# Substitutions in a minibinder against a pyridoxamine 5'-phosphate oxidase domain protein

The target surface covered by the binder has two adjoining parts. One is largely polar, with histidine and aspartate side chains beside a loop that offers backbone groups for hydrogen bonding. The other is more hydrophobic, built around proline, phenylalanine, tryptophan and leucine. The target is the pyridoxamine 5'-phosphate oxidase N-terminal domain-containing protein from Terrabacteria group bacterium ANGP1, and the binder is a 64-residue minibinder with three helices. All structures and binding effects described here are computed predictions rather than measurements.

Target sequence: MAGQVPPGRRVEPGAPRRGAEEVGRRPVLGRGPAAPARGPRRPGGQGGGIALSPHAPALGTRRPVKTTRILPDRLAALLGAGAPAVLLTVGADGWAHAAMTWAVAIAPDRVRFVADHGSMTLANLERDGKAALQVIGRDDIIGLVKGPARMRRPRIEAAPFAMAMWEMAVAEVRDQAWAPVAVSPLAYEWRGPEAASLRRIEQAVVAELRDWSE

Starting binder sequence: MTREEIEEVARILIEVLGLSEDDFEFLYDKLAEIAEEGGFDDRDQFISSAGIQIYFALERYRAR

Here is the predicted structure of the unmutated complex.
């Protein structure tokens, strides 16, 4: 895997939003696609006198939306090796904030990741501890991992960068894969004359995330 | 990035990385250069990029 410290930021430019006026009205962003209203659909709904799924929102209940409280095996294996992920936090302005991070599962219910000191991501984490990791990996893994997080080390010692170690207590995992959709994994690589050094640092950071204990 | 923001980042680097206060002016000058040349609109993007660039700049400076 290419380096886990993204060349850009882990989060949006300049949060909170510069010029955060609603000129142009971006209502679509303040509201994702409305979750379909429940539509109970049972397999084998034939012979019904009434439609068991009277609402379009019922489409979600007919698709396997797997929600668990710990990492399912495939996601745990991917994250156990360490993988890039999009770290989502809630900004002071109430908007989602996104950053690239490295994520390492150290148990089915515990995932560690990094956050940069001085960043909006770290400020958001310190304010409310809410974190989510969007994972897009090999073999069509698409998963959203959510849970409260806390700082475990104020400085990752394996890197010469000002990064903190954070750990999420996994509370909810959503399997978002659908057949027949195939996905390209989230990936990137280090470039430039320092690429080899950055790869070594990345490997050391991932090892610290995996192996560090109190 | 404002002058105050660049000063704040320099102080964070000194504190978290255990650098010397004697390095402040070097860090500030380098961070200001990075901010101007990079044209960053995103604080987090600036922080991530600057952390890498500062590390390699300090490594070269101290090797003298």

In the starting model, binder helix 1 lays Ile12, Val16 and Leu17 across target His117, Arg155, Phe161 and Ala162. On binder helix 3, Arg43, Asp44 and Ile47 meet the target stretch from Asp116 to Thr121, with Asp44 also reaching target His97. Farther along that helix, Ile52, Tyr55 and Phe56 cover the hydrophobic area around target Phe161 and Leu198.

## Variant 1: Q45Y and I47K

Q45Y and I47K, both on helix 3, are together predicted to be deleterious relative to the starting design. Originally, binder Gln45 rests against target Gly8, and binder Ile47 against target Asp116 and Gly118. The variant cannot be placed reliably on the target, so its new contacts are unknown.

A lysine near an aspartate might look attractive, but it replaces a compact hydrophobic group with a flexible, charged one that is costly to bury. The bulkier tyrosine could also be responsible. Neither substitution is kept.

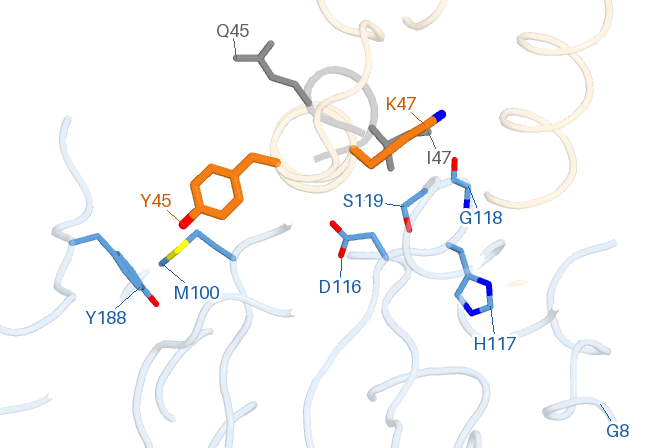
I47K and Q45Y near target Gly8, Asp116, His117 and Gly118, with old side chains in gray, new ones in orange and target residues in blue. Here and below, any dashes link polar atoms that lie close in one sampled model; the text goes by what most predictions agree on, which may be fewer bonds.

## Variant 2: I47V and Y55Q

With I47V and Y55Q on helix 3, predicted binding is reduced. The model gives no dependable arrangement of the complex, leaving only the old contacts to reason from. Binder Ile47 lies against target Asp116 and Gly118, while binder Tyr55 covers target Pro160 and Phe161.

An aromatic ring offers a broad face to proline and phenylalanine, which glutamine cannot match. That loss is a plausible cause, although this pair alone does not separate the two substitutions. The starting design remains the best design so far.

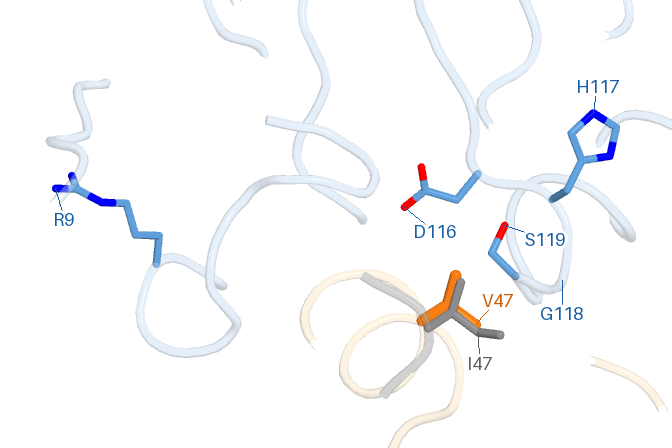
I47V beside target Arg9 and the stretch from Asp116 to Ser119.

## Variant 3: I47V and S49T

The variant carrying I47V and S49T, both on helix 3, is predicted to bind better than the starting design. The binder shifts on the target, and Val47 contacts target Gly118 and Ser119 where Ile47 had contacted Asp116 and Gly118. Binder position 49 makes no consistent target contact as either serine or threonine.

Valine keeps the branching of isoleucine with one carbon fewer, which may let the helix settle differently against the target loop. The gain belongs to the pair, however, and both substitutions are carried forward. Since Val47 is acceptable here, Y55Q becomes the likelier source of the loss in variant 2.

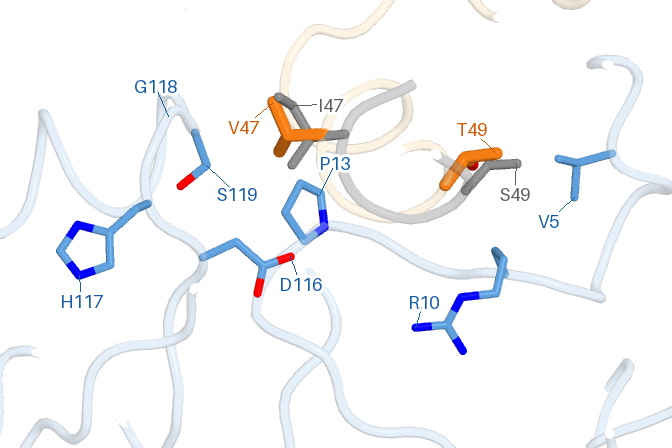
I47V and S49T with target Val5, Arg10, Pro13 and Asp116 to Ser119.

## Variant 4: L13I and R43E

When L13I on helix 1 is combined with R43E on helix 3, the modelled interface deteriorates. Binder Arg43 donates a hydrogen bond to the backbone of target Gly118, whereas Glu43 only grazes target Gly118 and Met120. Binder Ile13 also loses the faint contact that Leu13 makes with target Ala162.

The binder moves, bringing its Leu17 against target Arg155 and Pro160 and its Val47 against target Asp116, but these additions do not compensate. A charged glutamate side chain cannot donate a hydrogen bond to a backbone carbonyl, so R43E is a reasonable suspect, though it is not tested alone. Both substitutions are dropped.

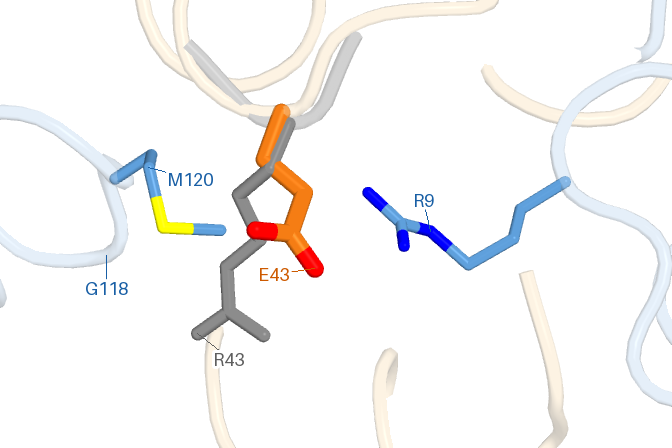
R43E near target Arg9, Gly118 and Met120, with the old binder superimposed on the new pose.

## Variant 5: V47L and T49S

V47L and T49S on helix 3 are predicted to be strongly deleterious. In the best design so far, binder Val47 sits against target Gly118 and Ser119, and Thr49 has no lasting target contact. No trustworthy binding geometry emerges for the variant.

Because T49S restores the original serine, this sequence differs from the start only in having leucine instead of isoleucine at position 47. That suggests shape matters here as well as hydrophobicity. Isoleucine and valine branch at the beta carbon, while leucine branches farther out and may crowd the target loop. Val47 and Thr49 stay.

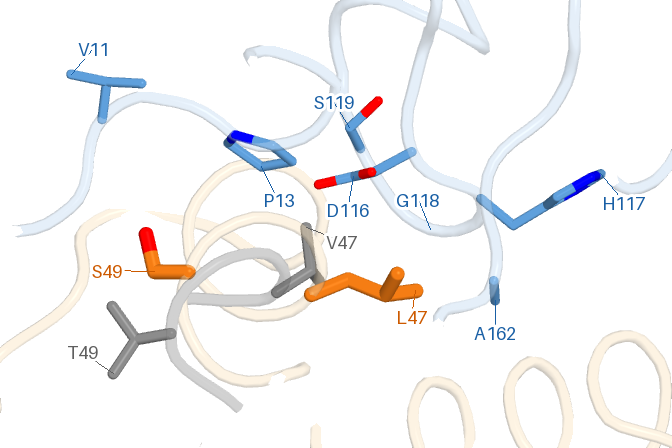
V47L and T49S superimposed on the earlier pose, near target Val11, Pro13, Asp116 to Ser119 and Ala162.

## Variant 6: I54S

The single substitution I54S on helix 3 is predicted to be beneficial. Neither side chain makes a persistent contact with the target. The binder repositions, losing the backbone hydrogen bond from its Val16 to target Arg155 and the contact between its Val47 and target Ser119.

These contacts do not explain the gain. A smaller, polar side chain may alter how the binder's helices fit together, but that is conjecture. Ser54 joins Val47 and Thr49 in the best design so far.

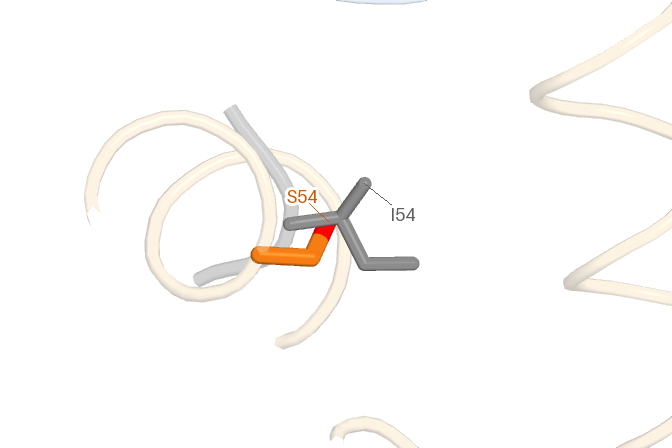
I54S on the binder, with no target residue near enough to be drawn.

## Variant 7: E7R and L19Y

With E7R on helix 1 and L19Y in the following loop, predicted binding is essentially unchanged. Binder position 7 has no regular target partner before or after. Tyr19 brushes target Pro160, where Leu19 had no consistent contact, and the binder's placement shifts.

So light a touch probably buries too little surface to matter. Neither substitution is adopted from this variant.

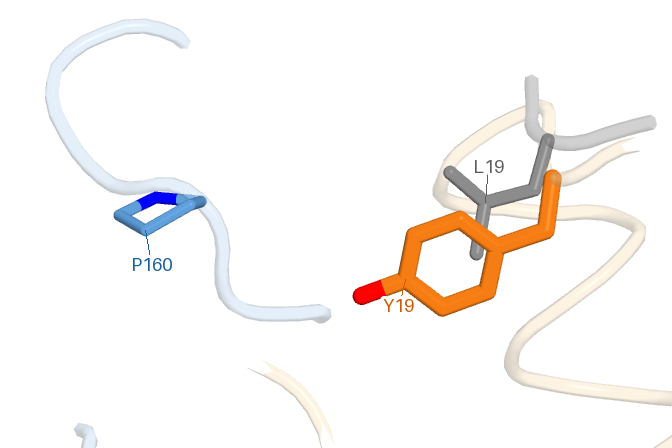
L19Y next to target Pro160.

## Variant 8: S48D and Y55F

The variant with S48D and Y55F on helix 3 is predicted to bind far worse. Beforehand, binder Ser48 hydrogen-bonds to target Asp116, and binder Tyr55 lies on target Pro160 and Phe161. Afterward, the binder's position is too uncertain to assign contacts.

Aspartate at position 48 removes a hydrogen-bond donor and would put a negative charge beside another, a likely source of the loss. Phenylalanine keeps the ring at position 55, but a cost from the missing hydroxyl cannot be excluded. The pair is discarded.

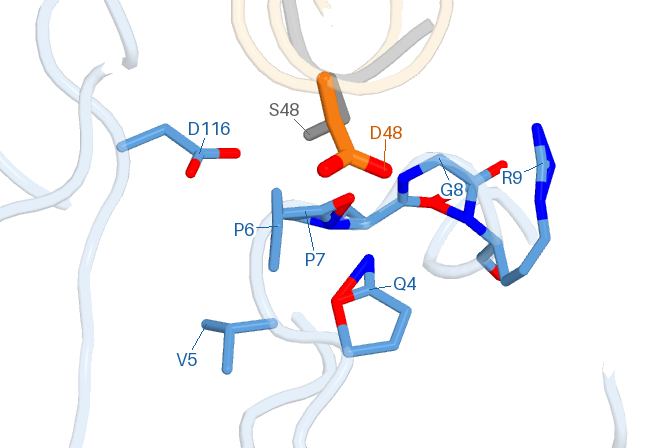
S48D superimposed on the earlier pose, with target Asp116 and Gln4 to Arg9.

## Variant 9: E7R

On its own, E7R on helix 1 is predicted to be neutral. The binder shifts, but neither Glu7 nor Arg7 engages the target consistently, which may be why even a charge reversal makes little difference. Read alongside variant 7, this suggests that L19Y also does little in this background. Glu7 is retained.

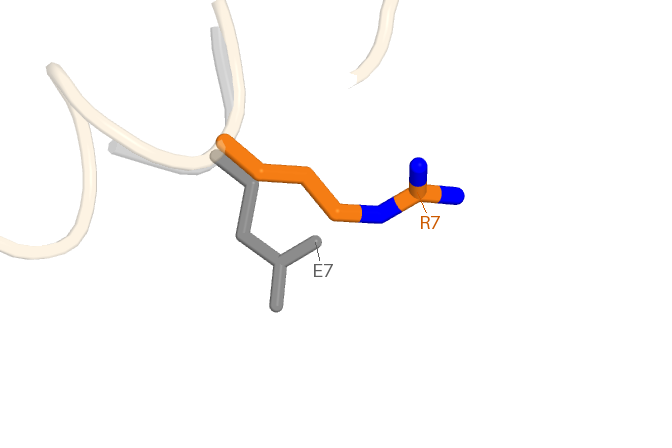
E7R on the binder, with no target residue within drawing range.

## Variant 10: L19Y, D23L, Q45A and Q53L

This variant combines L19Y in the loop, D23L on helix 2, and Q45A and Q53L on helix 3, and the modelled interface improves. Binder Tyr19 again skims target Pro160, while Ala45 gives up the marginal contact between Gln45 and target Arg10. Binder positions 23 and 53 have no stable target contact in either form.

The binder's placement changes, but the direct contacts offer little explanation. Three polar side chains become nonpolar ones that favor helices, which could stabilize the binder's own structure. No single substitution can be credited, and all four are carried forward.

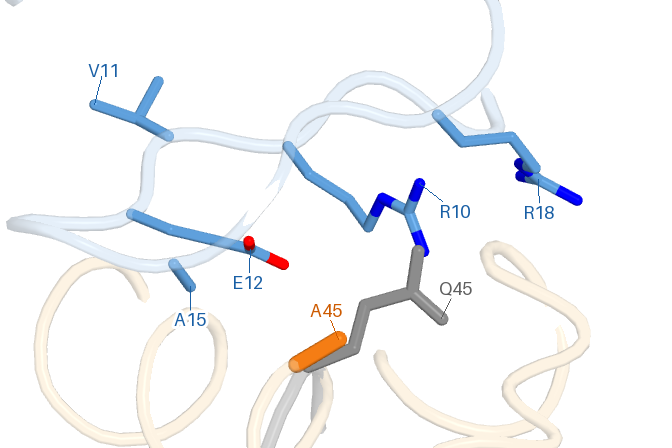
Q45A near target Arg10, Val11, Glu12, Ala15 and Arg18.

## Variant 11: E15D and S20P

E15D on helix 1 and S20P in the adjacent loop leave predicted binding about the same. Neither position holds a target contact before or after. Aspartate preserves the charge, and proline is generally easier to accommodate in a loop than within a helix, which may account for the tolerance. The best design so far keeps Glu15 and Ser20.

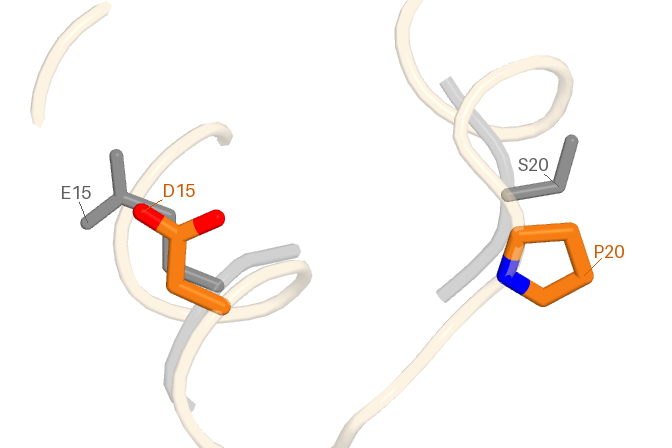
E15D and S20P on the binder, with no target residue close enough to show.

## Variant 12: E37P, F40Y, A45L and S48L

E37P on helix 2, F40Y in the next loop, and A45L and S48L on helix 3 are together predicted to be highly deleterious. Of the replaced residues, only binder Ser48 has a consistent target contact, its hydrogen bond to Asp116. The variant has no reliably defined binding mode.

Leucine cannot supply that bond, so the result agrees with variant 8 in suggesting a role for the serine hydroxyl. Proline at position 37 could also disrupt helix 2, and the other two changes may contribute. None is kept.

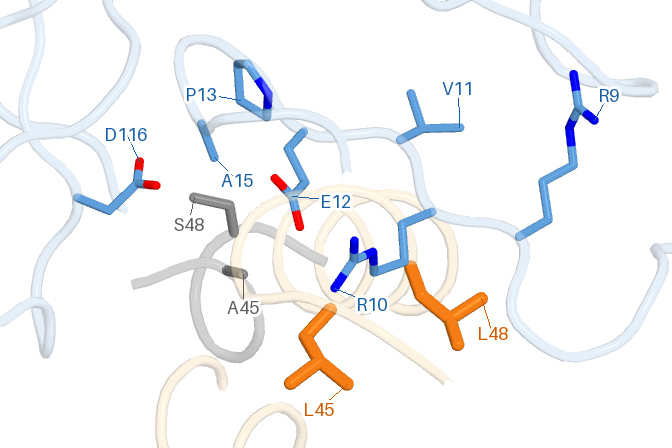
S48L and A45L superimposed on the earlier pose, near target Arg9 to Pro13, Ala15 and Asp116.

## Variant 13: V9I

V9I on helix 1 is predicted to be neutral. Neither Val9 nor Ile9 makes a sustained contact with the target, and the binder appears to accommodate the extra carbon without consequence for the interface. Val9 stays.

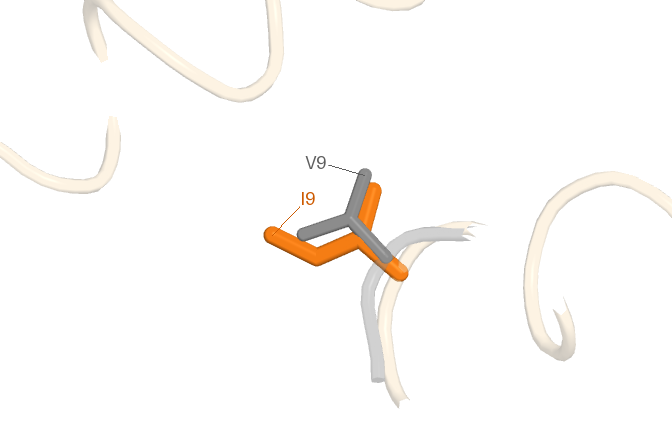
V9I on the binder, with no target residue near enough to appear.

## Variant 14: L17F, V47F, I52F and L53V

With L17F on helix 1 and V47F, I52F and L53V on helix 3, predicted binding is greatly reduced. In the best design so far, binder Leu17 fits against target Arg155, Pro160, Phe161 and Ala162. Binder Val47 meets target Gly118, binder Ile52 nestles against target Phe161, Trp190 and Leu198, and Leu53 has no regular target partner.

The model cannot settle on a placement for the variant. Three aliphatic side chains already in contact with the target become larger, rigid rings, so overcrowding is a plausible cause, though the responsible site is unresolved. All four substitutions are rejected.

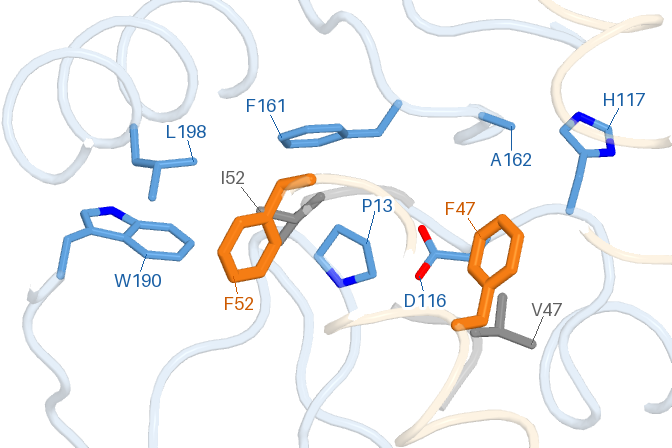
I52F and V47F with target Asp116, His117, Phe161, Trp190 and Leu198.

## Variant 15: Y55F and F56N

After Y55F and F56N on helix 3, the modelled interface deteriorates sharply. Binder Phe55 still covers target Pro160 and Phe161, as tyrosine did. Binder Asn56 reaches only target Glu194, whereas Phe56 also contacted Ser197 and Leu198. Elsewhere, binder Leu17 loses its contact with target Pro160.

The contacts point toward F56N, since a small polar amide cannot cover the target helix as a phenyl ring does. Still, both variants containing Y55F fare much worse, so that substitution cannot be assumed harmless. Tyr55 and Phe56 are retained.

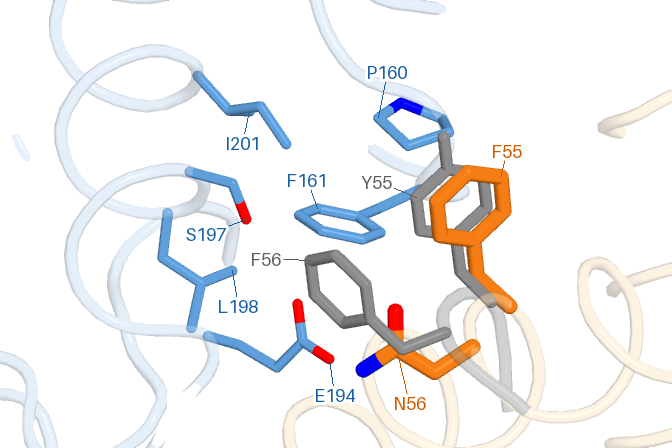
F56N and Y55F beside target Pro160, Phe161, Glu194, Ser197, Leu198 and Ile201.

## The resulting design

The best design overall is variant 10, which carries L19Y, D23L, Q45A, I47V, S49T, Q53L and I54S. It is predicted to bind far better than the starting design, and its interface is modelled with confidence.

Final binder sequence: MTREEIEEVARILIEVLGYSEDLFEFLYDKLAEIAEEGGFDDRDAFVSTAGILSYFALERYRAR

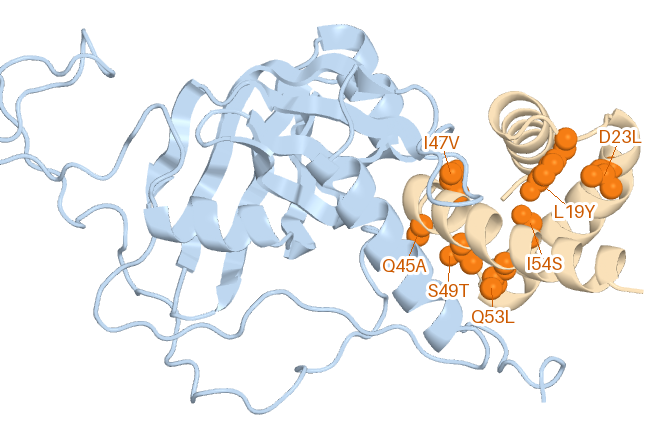
The whole final complex, with the target in pale blue, the binder in pale orange and side chains that differ from the start as orange spheres.

## What this target wants from a binder

On the polar part of the site, the predictions favor well-placed hydrogen-bonding groups. Binder Arg43 bonds to the backbone of target Gly118, and binder Ser48 to target Asp116. Binder Asp44 bonds to target His97 and Thr121 and to the backbone of Met120 and Thr121, although its importance is inferred from structure alone. Among these polar residues, position 47 appears to suit a small, beta-branched hydrophobic side chain against target Gly118.

On the hydrophobic part, the favored design has aliphatic Leu17 and Ile52 around target Phe161, aromatic Tyr55 over target Pro160 and Phe161, and aromatic Phe56 against target Glu194, Ser197 and Leu198. Binder Ile12 and Val16 cover target His117, and binder Arg60 forms a salt bridge with target Glu194, though no variant tests these three.

The predictions disfavor variants with an acid at position 43 or 48, leucine at 48, lysine or leucine at 47, phenylalanines at 17, 47 and 52, or a polar amide in place of the ring at 55 or 56. Each warning comes from combined substitutions and is therefore an inference. What the predictions favor is preserving the chemistry of the main contacts while adjusting positions with little or no target contact, where most of the retained substitutions lie.